A surface that mixes carboxylates with small hydrophobic side chains and exposed backbone poses an awkward chemical problem. Covering the nonpolar patches is favorable, but any polar group stripped of its water needs a new partner. The site considered here, built from helices, strands and loops, posed that problem to a nanobody (VHH). The target was a protein from Geobacteraceae containing a putative pyridoxamine 5'-phosphate oxidase domain.

Target sequence: MKLAELFPEGGRGIIATADAKGVVNQAVFAVPHVINEETLAWGFSEGRSLLNLRENPQASYLYLAPTRGYSGWRLTLTAKKEEREGEVLVSIREGARDAAGPQAGAALAAVVYFKVDEVRPLM

Starting nanobody: EVQLVESGGGLVQPGRSLTLSCAASGSNIKYFSVGWYRQAPGKQRELVAAIFVDIKNYADSVKGRFTISRDNAKNSIYLQMNSLRPEDTALYYCARYSRGRYSSYYWGQGTQVTVSS

Residues are numbered sequentially along each chain, not by an antibody scheme. All structures and changes in binding were computed, and none was checked by measurement.

In the starting model, the binder's CDR1 lay against a target helix around E94, and CDR2 reached from that helix to the strand containing target H33. CDR3 ran between the helix and the backbone around target A30. Each trial edited the binder that was best so far, called the template, and was compared with it.

Trial 1 made the edit N57→L in CDR2, where the asparagine had touched target A4 and hydrogen-bonded to the backbone of target V34. The variant was predicted to bind more tightly and became the template. Leucine rested against target M1 and V34, suggesting that nonpolar contact at this spot more than repaid the lost hydrogen bond.

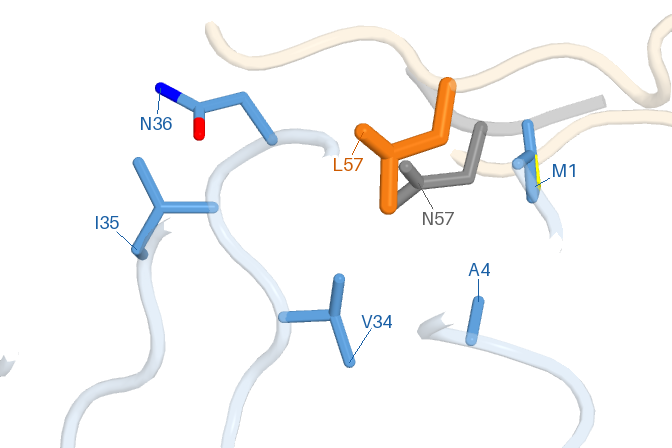
N57→L, with the old side chain in gray, the new one in orange, and target residues including M1, A4 and V34 in blue. Throughout, dashed lines are the polar contacts of just the one model drawn; only those that persist from model to model count as bonds in the text.

Trial 2 combined Y31→W/L57→Y/G100→D. Binder Y31 had touched target V90 and E94, L57 had covered target M1 and V34, and G100 had formed backbone hydrogen bonds with target A30 and V31. Predicted affinity was lower, and the template was kept. Tryptophan added contact with target S91, while tyrosine moved to target K2 and A4. Aspartate reached target G43 and I92 but lost the bond to V31. Burying a carboxylate may have been costly, although the three effects could not be separated.

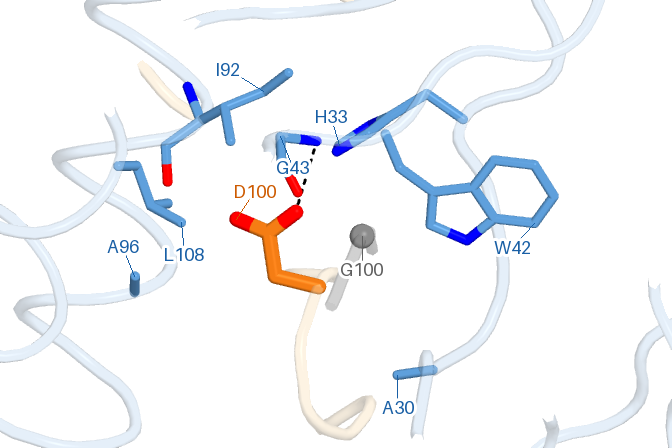
G100→D amid target A30, H33, G43 and I92.

Trial 3 introduced I55→L/S98→Q/Y105→K, at positions that had contacted target I35, G95 and E9, respectively. This design was predicted to bind far more weakly and was dropped. It could not be placed reliably on the target, so there were no new contacts to explain the loss.

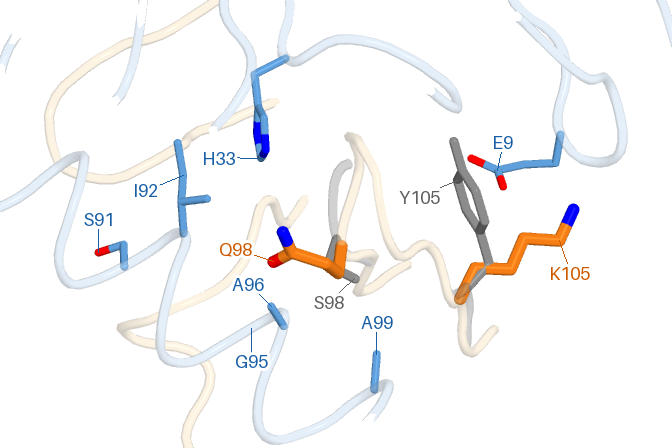
S98→Q/Y105→K with target E9, G95 and neighboring residues.

In trial 4 the edits were F32→H/L57→N/S104→G. Binder F32 had lain against target G95 and D98, and L57 against target M1 and V34. Binder S104 had hydrogen-bonded to target D98 and touched A99. Together the edits were expected to reduce affinity greatly, and none was kept. Histidine bonded to target D98 and asparagine regained its bond to target V34, while glycine made no lasting contact. The reversal of trial 1 probably contributed, perhaps compounded by thinner coverage of the helix.

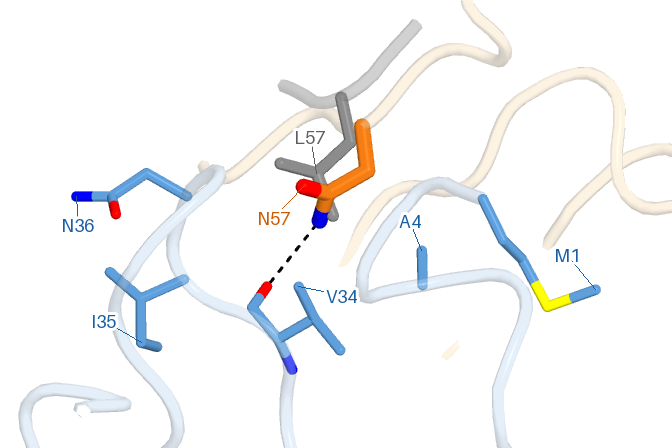
L57→N beside target M1, A4 and V34.

Trial 5 tested F32→L alone, replacing the CDR1 ring that lay over target G95 and D98. Predicted affinity was lower, so phenylalanine stayed. Leucine still reached target D98 but no longer G95. A glycine leaves a shallow, open patch on a helix, which a flat ring probably covered better than a branched chain could.

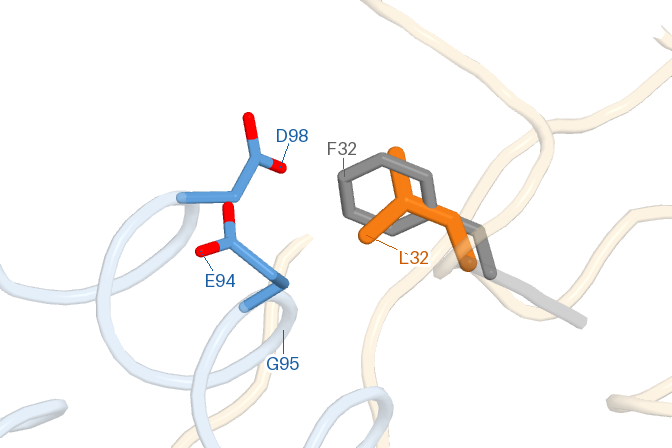
F32→L facing target E94, G95 and D98.

Trial 6 changed the neighboring residue with Y31→N, removing a ring that had leaned on target V90 and E94. Predicted affinity was essentially unchanged, and the template stood. The new residue kept contact with target E94 and hydrogen-bonded through its backbone to target S91, while binder F52 rearranged its contacts. These adjustments may have offset the loss of the ring.

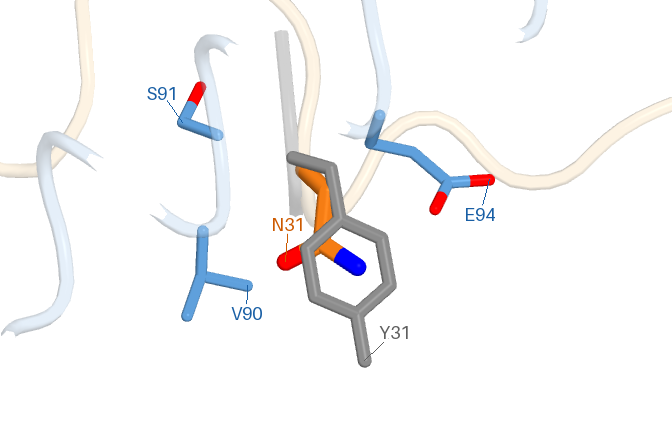
Y31→N alongside target V90, S91 and E94.

Trial 7 made L57→N/R99→P/R101→G. Binder L57 had touched target M1 and V34, and R99 had lain along target V31, P32 and H33, its backbone bonded to H33. Binder R101 had rested on target F29 and bonded to A30 and S45. The variant was predicted to bind much more weakly and was discarded. Asparagine again bonded to target V34, but proline kept only a contact with target H33, and glycine merely grazed target A30. Binder G100 also lost its bond to A30. Proline lacks a backbone NH and glycine adds flexibility, so the loop's pairing with the target plausibly suffered.

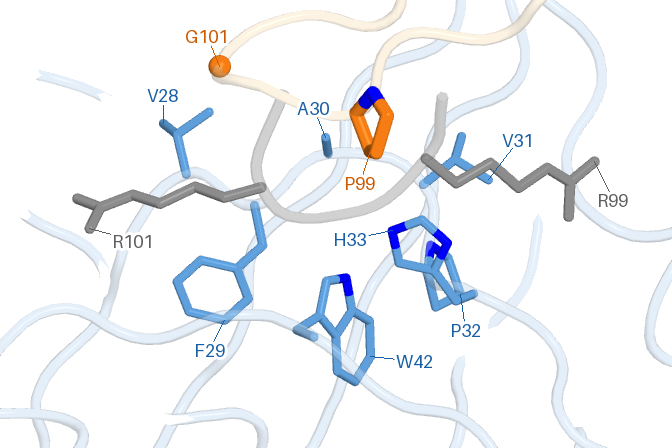
R99→P/R101→G along the target segment from V28 to H33.

Trial 8 made the CDR2 edit D54→P, where the aspartate had sat near the like charge of target E87. The edit was expected to reduce affinity sharply and was not retained. Proline only brushed target E87, and the small contact changes elsewhere did not explain the loss. Its ring may have strained the CDR2 turn, outweighing any relief of repulsion.

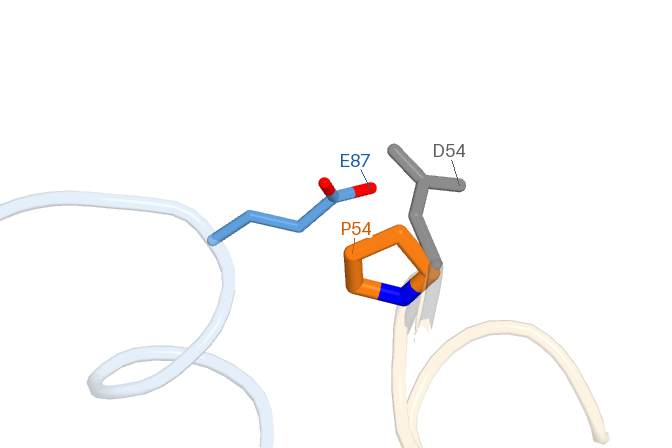
D54→P near target E87.

Trial 9 tried S104→L in CDR3, where serine had hydrogen-bonded to target D98 and touched A99. Predicted affinity was higher, and the edit joined N57→L in the template. Leucine lay against both target residues, and binder F52 gained contact with target I92. An exposed hydrogen bond competes with water, so broader nonpolar contact was probably worth more here.

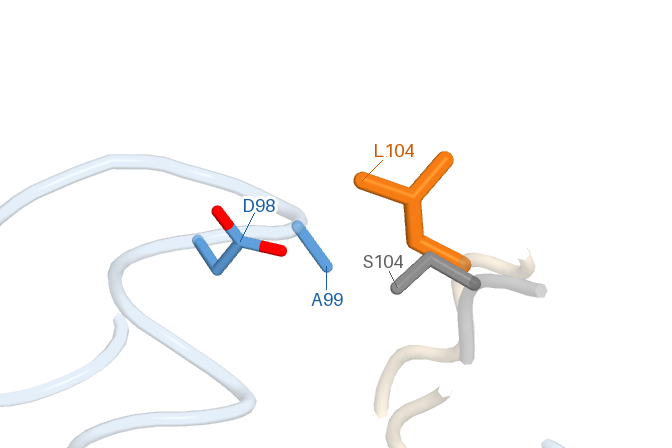
S104→L beside target D98 and A99.

Trial 10 combined Y58→K/R96→H/R101→I. Binder Y58 had shared a backbone hydrogen bond with target M1, R96 had formed a salt bridge with target D98, and R101 had engaged target F29, A30 and S45. Predicted affinity was far lower, leaving the template as it was. Lysine and isoleucine scarcely reached target M1 and A30, respectively, and histidine found no stable partner. Any of these losses could have mattered.

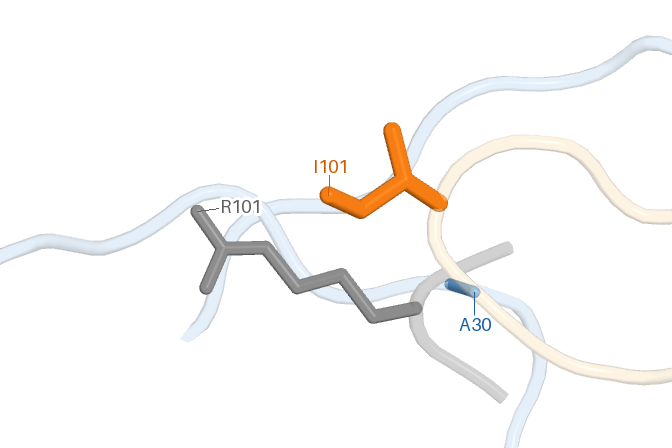
R101→I near target A30, with the old binder overlaid on the new pose.

Trial 11 made R101→K alone, again replacing the arginine that met target F29, A30 and S45. The variant was predicted to bind about as tightly as the template and was not adopted. Lysine preserved the contact with target F29 and the backbone bond to A30, so the missing hydrogen bond to target S45 appeared dispensable.

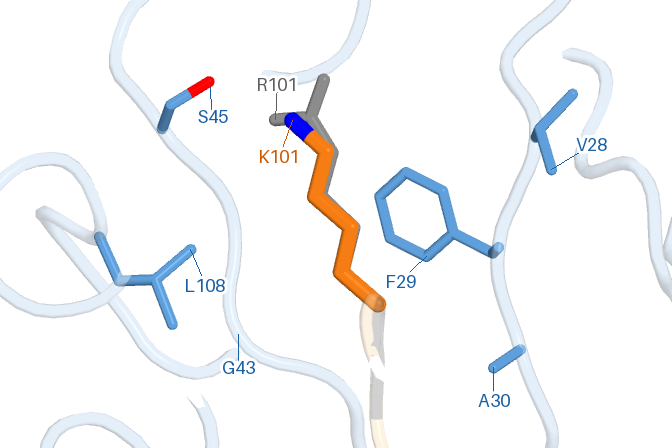
R101→K with target F29, A30 and S45.

Trial 12 introduced Y97→E/R101→K/S103→A in CDR3. Binder Y97 had made no persistent target contact, R101 had met target F29, A30 and S45, and S103 had skimmed target A30, V31 and A99. The combination was expected to enhance affinity, and all three edits entered the template. Glutamate had no steady partner, lysine behaved as before, and alanine remained in marginal contact. Elsewhere, hydrogen bonds appeared from binder S98 to target D98 and from binder W107 to target E9. The benefit may have come indirectly through loop shape. Since the lysine alone had been neutral, one or both other edits were probably involved.

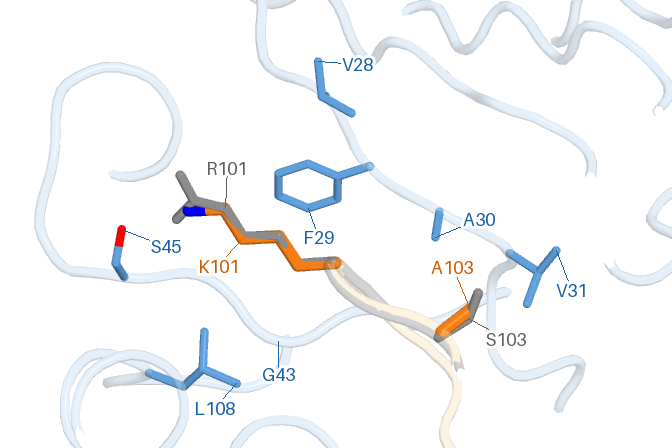
R101→K/S103→A near target F29, A30, V31 and S45.

In trial 13, Y106→K replaced a CDR3 tyrosine that had only grazed target D98. Predicted affinity stayed about level, and tyrosine was retained. Lysine made no lasting contact, suggesting that a positive charge gained little simply by being near an acidic surface.

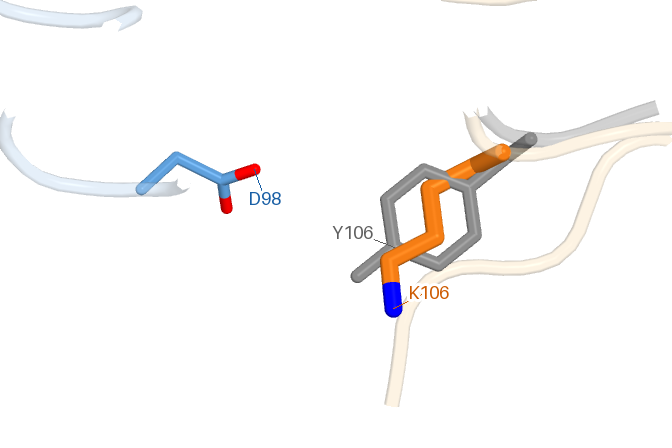
Y106→K with target D98.

Trial 14 tested S98→N. This CDR3 serine had nestled against target G95, hydrogen-bonding to its backbone and to target D98. The variant was predicted to bind more weakly and was set aside. Asparagine kept the G95 interactions but not the bond to D98, and binder F32 and L104 each lost a helix contact. The larger amide probably fitted this narrow space less well.

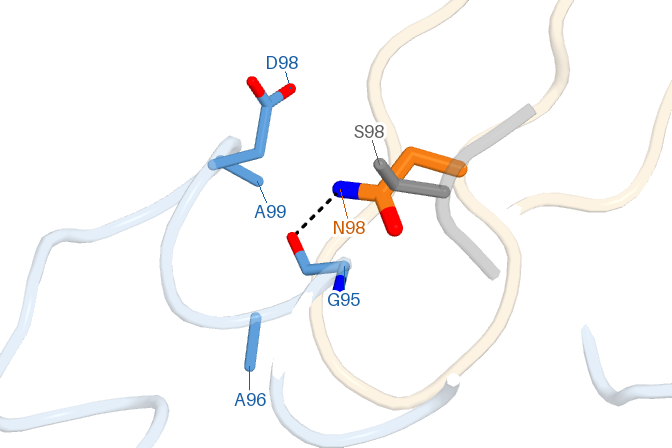
S98→N against target G95, A96, D98 and A99.

Trial 15 made G100→S, at the glycine whose backbone had paired with target A30 and V31. Predicted affinity was much lower, and glycine stayed. The binder shifted, leaving serine in only glancing contact with target A30. Contacts with the helix were lost as new ones formed near target G10 and R12. The pairing likely depended on glycine's small size or backbone freedom, consistent with its partial loss when aspartate stood here.

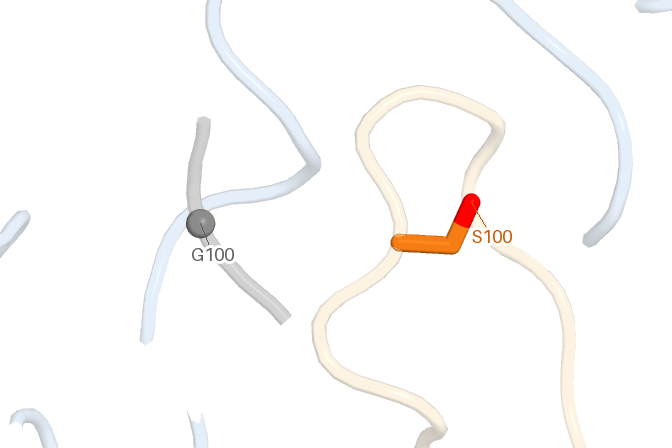
G100→S, with the old binder overlaid on the new pose and no target residue close enough to draw.

Trial 16 combined F32→Y/Y58→A/K101→A. Binder F32 had covered target E94, G95 and D98, Y58 had brushed target M1, and K101 had held target F29 and A30. These edits were expected to reduce affinity greatly and were not carried forward. In a shifted pose, tyrosine hydrogen-bonded to target G95 and D98, binder A58 still brushed M1, and binder A101 only skimmed target R12 and V28. The salt bridge from binder R96 disappeared. Shortening residue 101 may have loosened the loop, but the added hydroxyl could also have moved the binder.

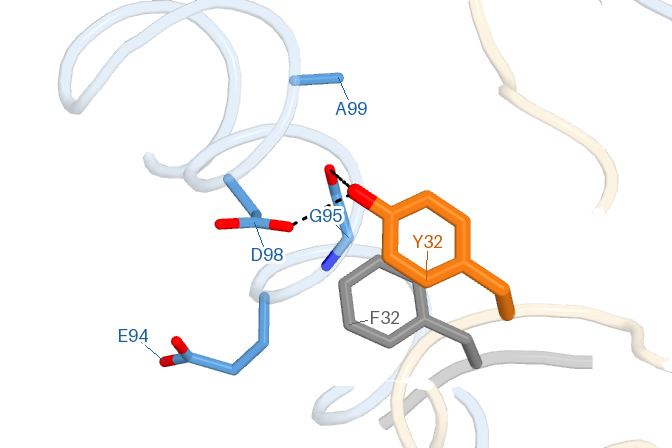
F32→Y facing target E94, G95, D98 and A99.

Trial 17 made Y31→Q/R99→M/K101→F. The tyrosine had touched target V90, S91 and E94, the arginine target V31 through H33, and the lysine target F29 and A30. The variant was predicted to bind far more weakly, so the template remained. Modelling gave no trustworthy arrangement of the complex, leaving the cause unresolved.

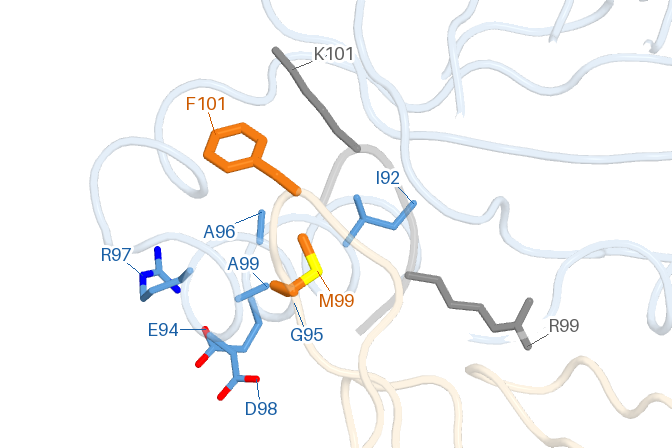
R99→M/K101→F, with the variant overlaid on the earlier design's pose near target I92 and E94 through A99.

Trial 18 tested R99→I alone. Arginine had stretched along target V31, P32 and H33, bonding to the P32 backbone and, through its own backbone, to H33. Predicted affinity was about the same, and the template was kept. Isoleucine still contacted target V31 and H33 and preserved the backbone bond to H33, implying that these mattered more than the charge.

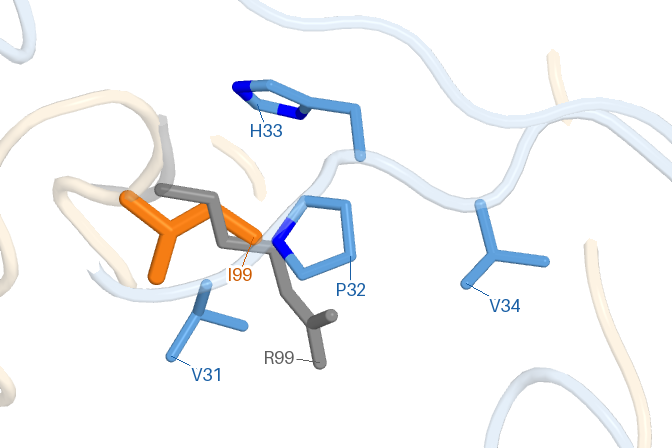
R99→I beside target V31, P32, H33 and V34.

The best design overall was the one from trial 12, carrying N57→L/Y97→E/R101→K/S103→A/S104→L. It was predicted to bind far more tightly than the starting nanobody, and its interface was modelled with confidence.

Final nanobody: EVQLVESGGGLVQPGRSLTLSCAASGSNIKYFSVGWYRQAPGKQRELVAAIFVDIKLYADSVKGRFTISRDNAKNSIYLQMNSLRPEDTALYYCARESRGKYALYYWGQGTQVTVSS

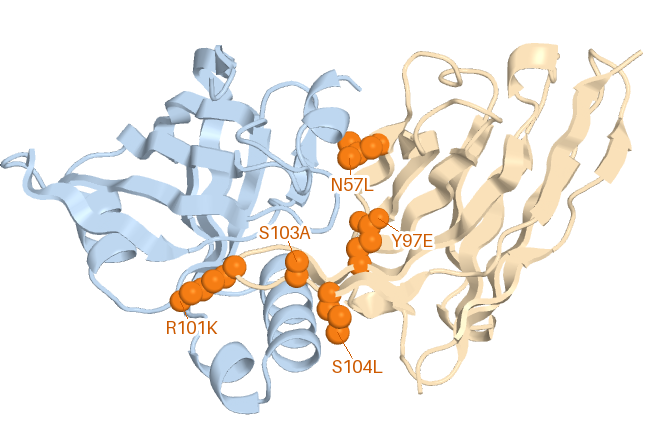
The whole final complex, with the target in pale blue, the binder in pale orange, and side chains that differ from the start as orange spheres.

Taken together, the predictions favored a binder whose CDR3 backbone paired closely with target A30 and V31. That called for glycine at binder position 100 and a long side chain, arginine or lysine, at 101 to lie on target F29, although other residues at 101 were tried only in combinations. Binder position 99 accepted arginine or isoleucine, both of which kept the backbone bond to target H33.

Against the helix, the predictions favored phenylalanine at binder position 32 and a small serine at 98, with binder R96 bridging to target D98 in every template. Leucine was preferred to the original polar residues at binder positions 57 and 104, while positions 31 and 106 each tolerated a change. The things to avoid, by these predictions, were a side chain at binder position 100, extra bulk at 98, proline at 54, and edits that bought new polar contacts at the cost of the CDR3 backbone pairing.